The target is a stress-response A/B barrel domain-containing protein from Morchella.

Target sequence: MTITHIVMLKYPEGTSEATIKQTLDDAIALKSTCLHPKTGKPYMLSVKAGRDNSPEGIQNGFTHLFVMEFENAEDRDYYVAKDPVHQVYVKMLGALPIGAVMVMDFEGGCY

Starting minibinder sequence: QEEYEERLERLKEAAEEAVKENGATEYEIIYIFVDKNGKPVAAVILYEDEDGEKQPTAILLDLEN

All structures and effects described here come from computation, not from experiment.

The first trial makes L60E in the binder's third strand, where leucine rests against target V88. The variant is predicted to behave as an improved binder and becomes the working design. Glutamate still touches V88 and adds a salt bridge to target K91, which probably explains the gain.

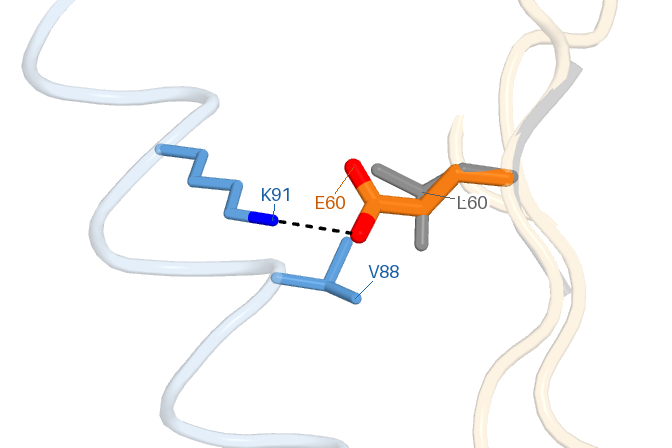
L60E beside target V88 and K91, with the old side chain in gray, the new one in orange and target residues in blue. Each close-up shows one of several predicted models, with close polar atoms joined by dashes; some don't hold up in repeat predictions, and the text doesn't count them.

V44L/Q55N changes a second-strand valine that contacts target V85 and a loop glutamine that grazes target P37. With this pair, predicted binding weakens sharply, and both mutations are dropped. No reliable model of the complex emerges. Leucine may suit the strand less well than β-branched valine, but its effect cannot be separated from that of Q55N.

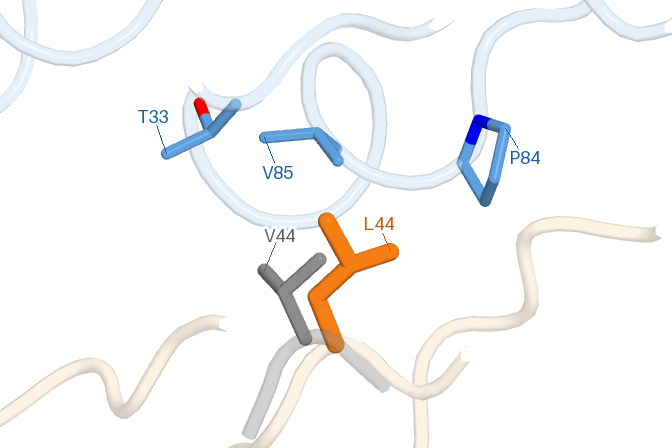
V44L with target T33, P84 and V85.

V44I/E53K alters the same valine, along with a loop glutamate that brushes target K38. It yields a binder expected to grip the target more firmly than the working design, and both mutations are kept. I44 stays against V85, K53 remains marginal to the interface, and binder I30 now meets target T33. Isoleucine may fill the space better while preserving β-branching, though neither mutation can be credited alone.

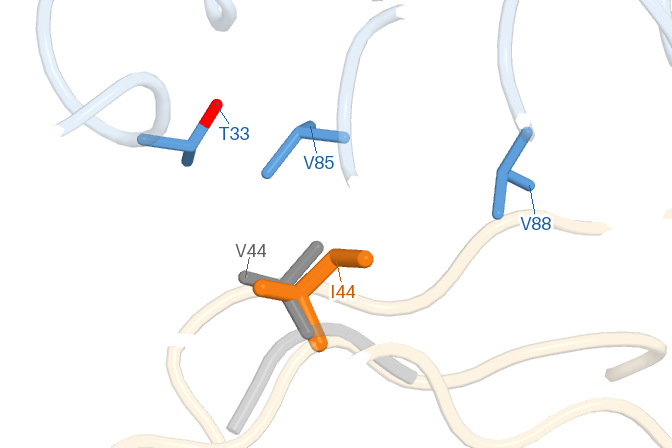
V44I with target T33, V85 and V88.

A42V enlarges a second-strand alanine that only just reaches target V88. The variant is modelled as an improved binder and is carried forward. Valine sits against V88, while binder E60 gives up its own contact there and retains the salt bridge. A compact, strand-favoring hydrophobic residue seems to fill a gap left by alanine.

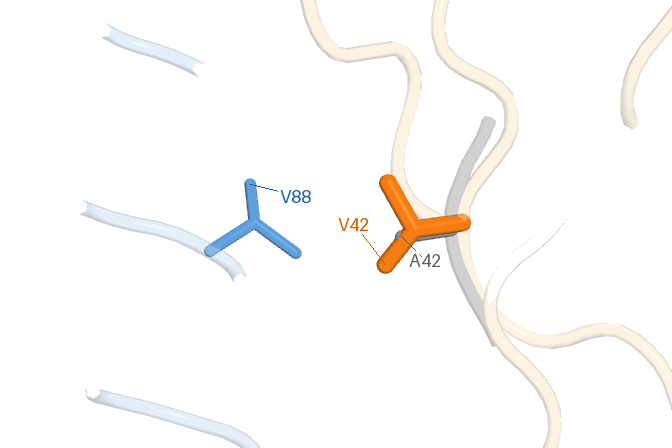
A42V beside target V88.

F33L replaces a first-strand phenylalanine nestled among target D26, V85, V88, Y89 and M92. With F33L, computed binding weakens greatly, so phenylalanine stays. Leucine reaches only D26 and M92. Binder A58 and E60 pick up contact with V88, but apparently cannot make up for the broad surface of the ring.

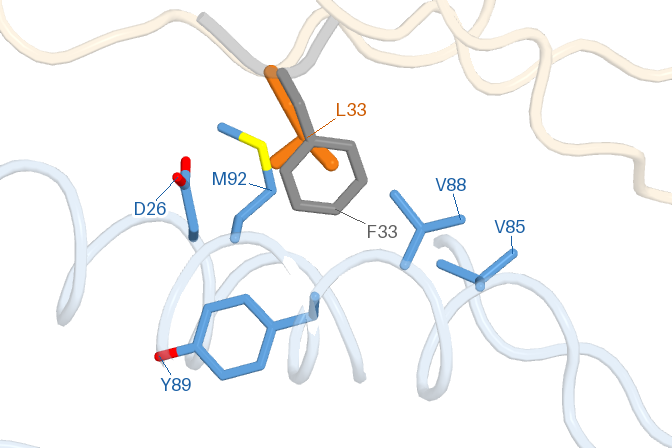
F33L among target D26, V85, V88, Y89 and M92.

F33Y adds a hydroxyl to the ring in that same pocket. The resulting binder is predicted to grip far less firmly and is set aside. Tyrosine retains target D26, V88 and M92 but loses V85 and Y89. The largely nonpolar pocket probably cannot accommodate the hydroxyl without displacing the ring.

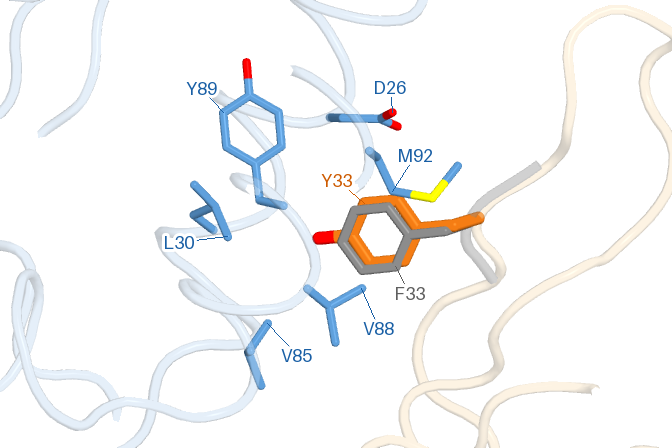
F33Y among target D26, L30, V85, V88, Y89 and M92.

P56R replaces a loop proline lying against target L35 and V85. The variant is predicted to be a severely compromised binder and is rejected. Yet arginine forms hydrogen bonds to target Y78 and the backbone of T33 and L35, makes a salt bridge with D83, and touches L35 and P84. These contacts do not explain the loss; the cost of ordering and partly burying a long, charged side chain may outweigh them.

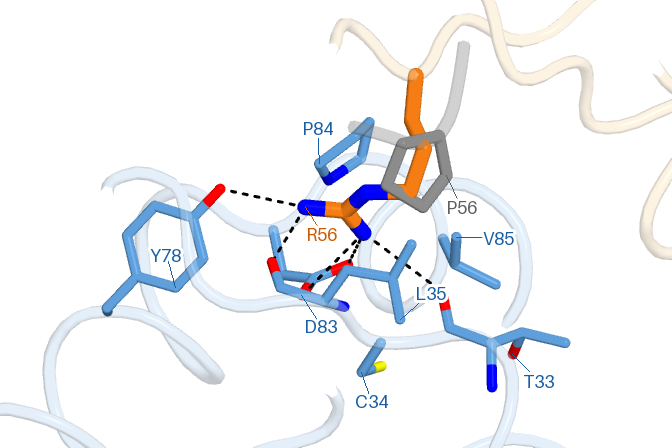
P56R with target T33, L35, Y78, D83, P84 and V85.

V34A trims a first-strand valine that leans on target Q22. With V34A, modelled binding holds steady, and the working design keeps valine. Alanine engages Q22 through a backbone hydrogen bond, suggesting that side-chain bulk matters little here.

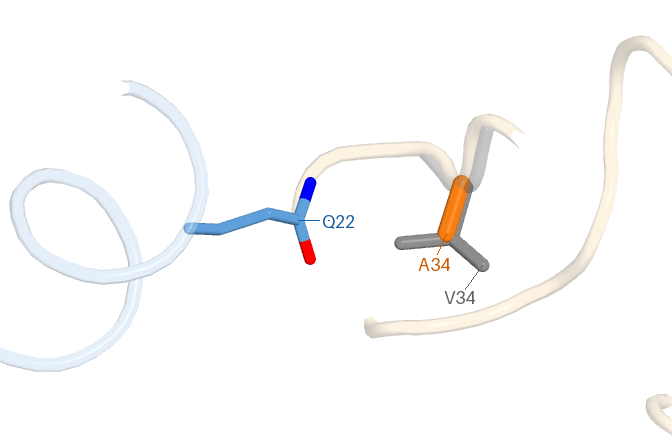
V34A beside target Q22.

I44M exchanges the isoleucine on target V85 for a longer, flexible residue. It yields a binder expected to grip about as firmly, and is not adopted. Methionine spreads over target P84, V85 and V88, while binder I30 loses target T33. The wider reach may be offset by the cost of immobilizing methionine.

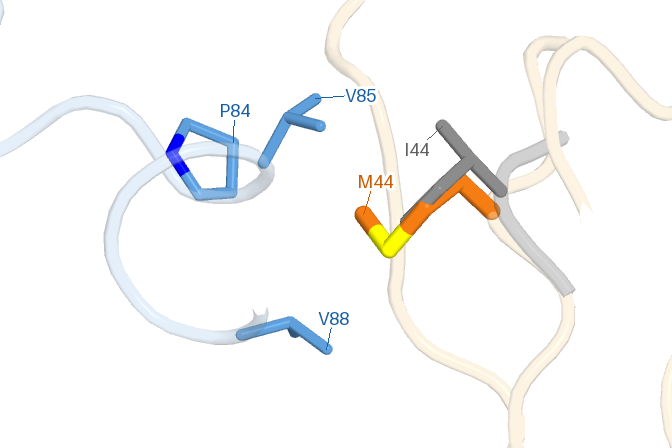
I44M with target P84, V85 and V88.

P56V puts a small hydrophobic residue in place of the proline on target L35 and V85. The variant is computed to be equivalent to the working design, which stands. Valine keeps L35 and trades V85 for P84, so a compact nonpolar side chain appears sufficient without proline's ring.

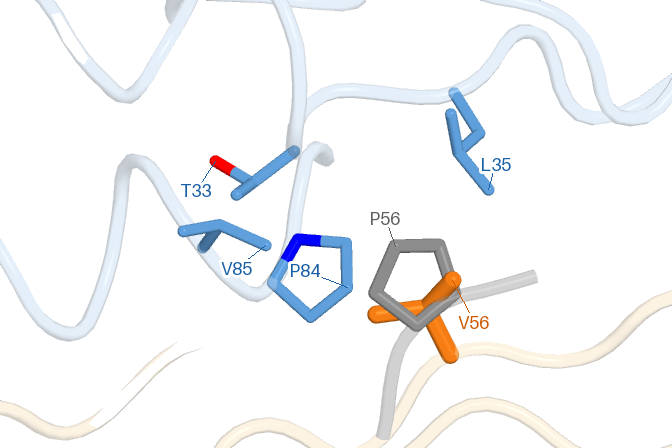
P56V with target T33, L35, P84 and V85.

L11V/A58V changes a helix leucine with no lasting target contact and a third-strand alanine that skims target V88. With these mutations, predicted binding weakens, and neither is kept. V58 gains a hold on target P84 and V88, while V11 still makes no steady contact. Valine's poor fit to helices or crowding at position 58 could be responsible; the contacts do not settle it.

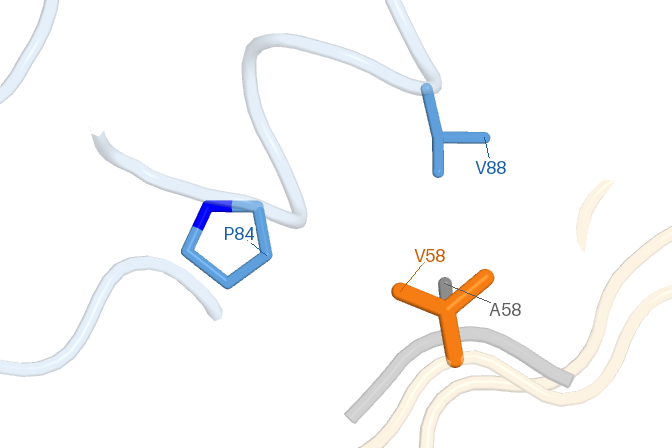
A58V beside target P84 and V88.

K54P replaces a loop lysine in faint contact with target G40. The resulting binder is predicted to grip just as firmly, and lysine is retained. Proline settles against G40, while binder I30 parts from target T33. These peripheral changes seem either minor or mutually cancelling.

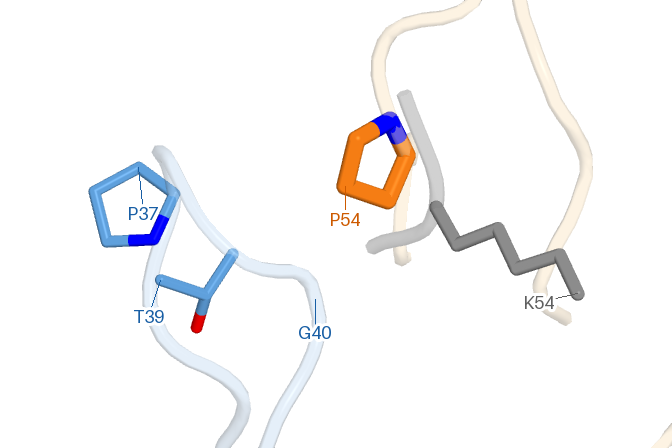
K54P with target P37, T39 and G40.

V34R/L46I alters the valine on target Q22 and a second-strand leucine on target L35. The variant is modelled as an equivalent binder and is not taken up. Binder R34 and D35 make backbone hydrogen bonds to Q22, whereas I46 scarcely reaches L35. A gain may balance a loss, or both positions may simply be tolerant.

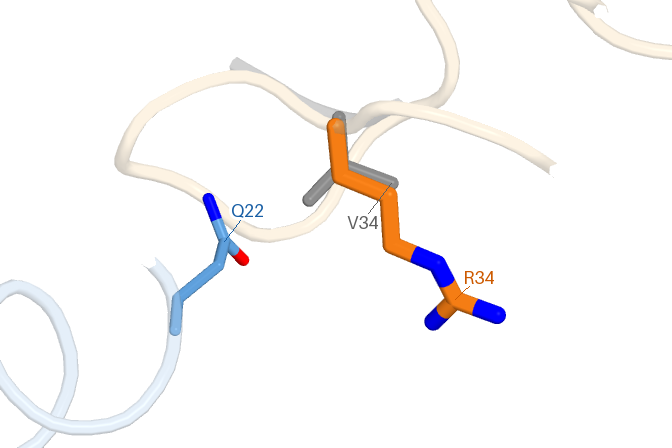
V34R beside target Q22.

P56K substitutes lysine for the proline against target L35 and V85. With P56K, computed binding falls steeply, so proline remains. Lysine touches target L35, P84 and V85, donates a hydrogen bond to the L35 backbone and pairs with D83. As with arginine, the new polar bonds probably fail to repay the cost of drawing a flexible, charged group out of water.

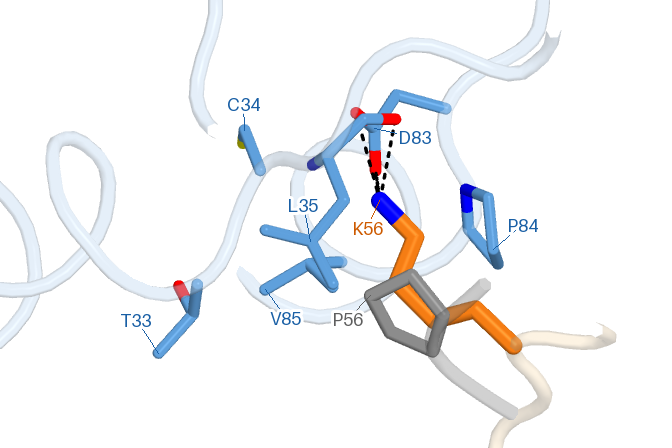
P56K with target T33, L35, D83, P84 and V85.

F33M/V42A removes the ring from the pocket around target Y89 and returns the valine on target V88 to alanine. It yields a binder expected to grip far less firmly, and is discarded. The complex cannot be modelled with confidence. Both mutations plausibly contribute, since each withdraws nonpolar surface from the same patch.

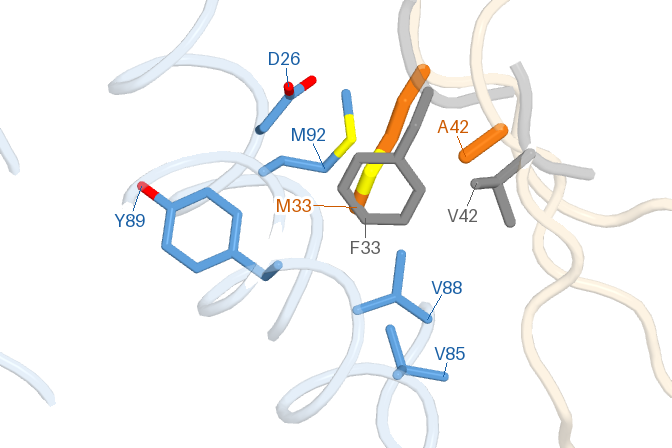
F33M/V42A among target D26, V85, V88, Y89 and M92.

Y31R/E60D replaces a first-strand tyrosine that hydrogen-bonds to target D26 and lies across A29 and T33, and shortens the glutamate paired with target K91. The variant is predicted to be badly compromised and is dropped. Its placement on the target is uncertain. Arginine may be a poor substitute for the flat ring, and aspartate may fall short of K91, but neither effect is isolated.

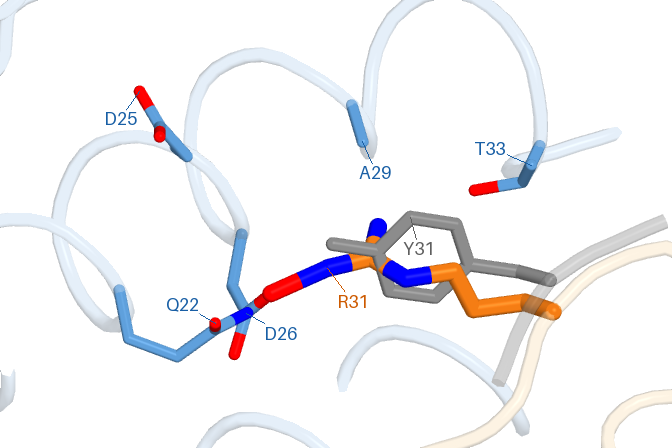
Y31R with target Q22, D25, D26, A29 and T33.

V42M lengthens the residue resting on target V88. With V42M, modelled binding weakens greatly, and valine stays. Methionine retains V88 and extends to target K91, so lost contact is not the explanation. The site probably has room for a short, branched side chain but not a long one.

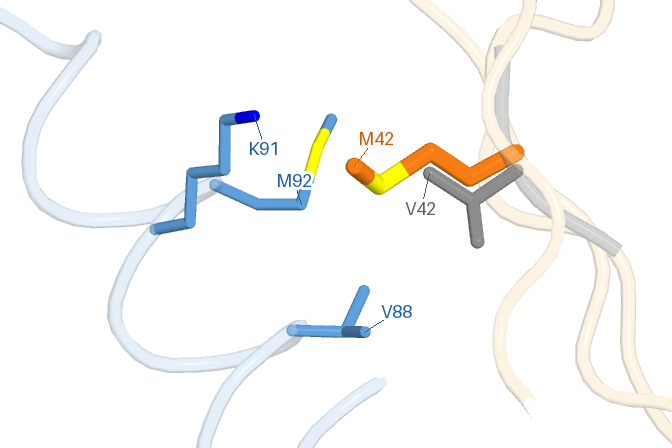
V42M with target V88, K91 and M92.

F33W/V41I enlarges both the pocket phenylalanine and a second-strand valine that touches target M92. The resulting binder is predicted to hold the target much less firmly and is rejected. No dependable bound arrangement is found. Tryptophan may overfill the pocket, although V41I could share the blame.

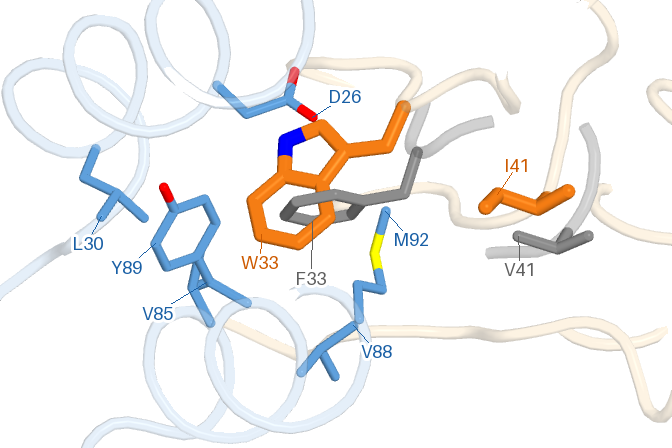
F33W/V41I among target D26, L30, V85, V88, Y89 and M92.

F33A cuts the side chain lying among target D26, V85, V88, Y89 and M92 down to a methyl group. The variant is computed to be a severely compromised binder and is not kept. It has no well-defined position on the target, consistent with the ring serving as an anchor.

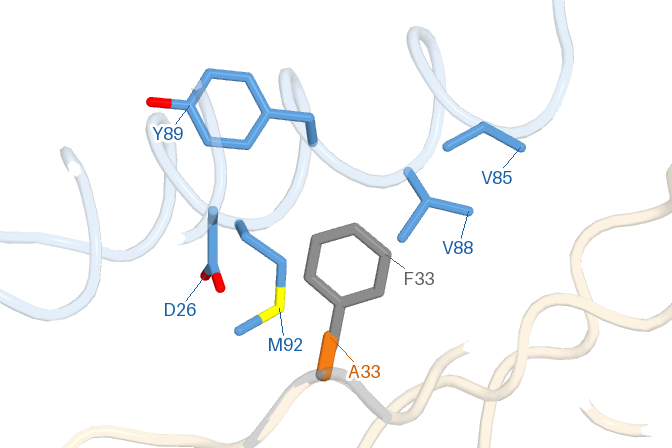
F33A among target D26, V85, V88, Y89 and M92.

The best design overall carries A42V/V44I/E53K/L60E. It is predicted to bind far better than the starting design, with a confidently modelled interface.

Final sequence: QEEYEERLERLKEAAEEAVKENGATEYEIIYIFVDKNGKPVVAIILYEDEDGKKQPTAIELDLEN

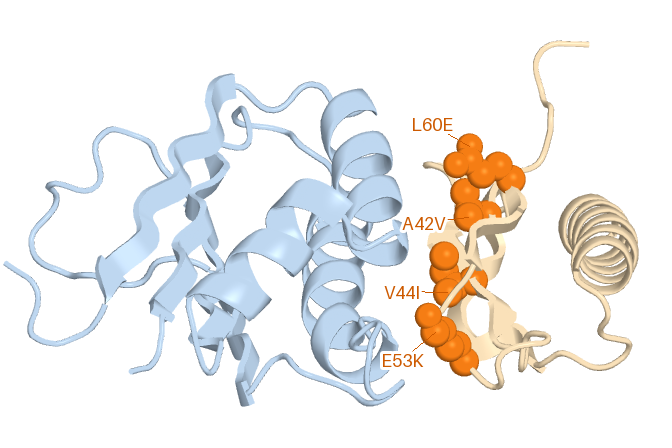
The final complex, with the target in pale blue, the binder in pale orange and the side chains that differ from the start as orange spheres.

The predictions favor a binder that lays a β-sheet of closely fitted hydrophobic side chains against the target's helices. Its center is binder F33, in the pocket formed by target D26, V85, V88, Y89 and M92; every variant lacking this phenylalanine fares far worse. Around it, the favored binder residues are valine at 42 against target V88, isoleucine or methionine at 44 against target V85, and compact proline or valine at 56 against target L35. At the edge, glutamate at 60 complements target K91. Binder Y31, bonded to target D26, and binder V41, on target M92, are prudent to keep, though neither is tested alone, while positions 34 and 54 appear tolerant.

The predictions argue against long, positively charged residues at binder position 56, methionine at 42, and smaller or more polar replacements at 33. Added contacts alone do not raise predicted affinity: a side chain also needs the size and polarity that its site can accommodate.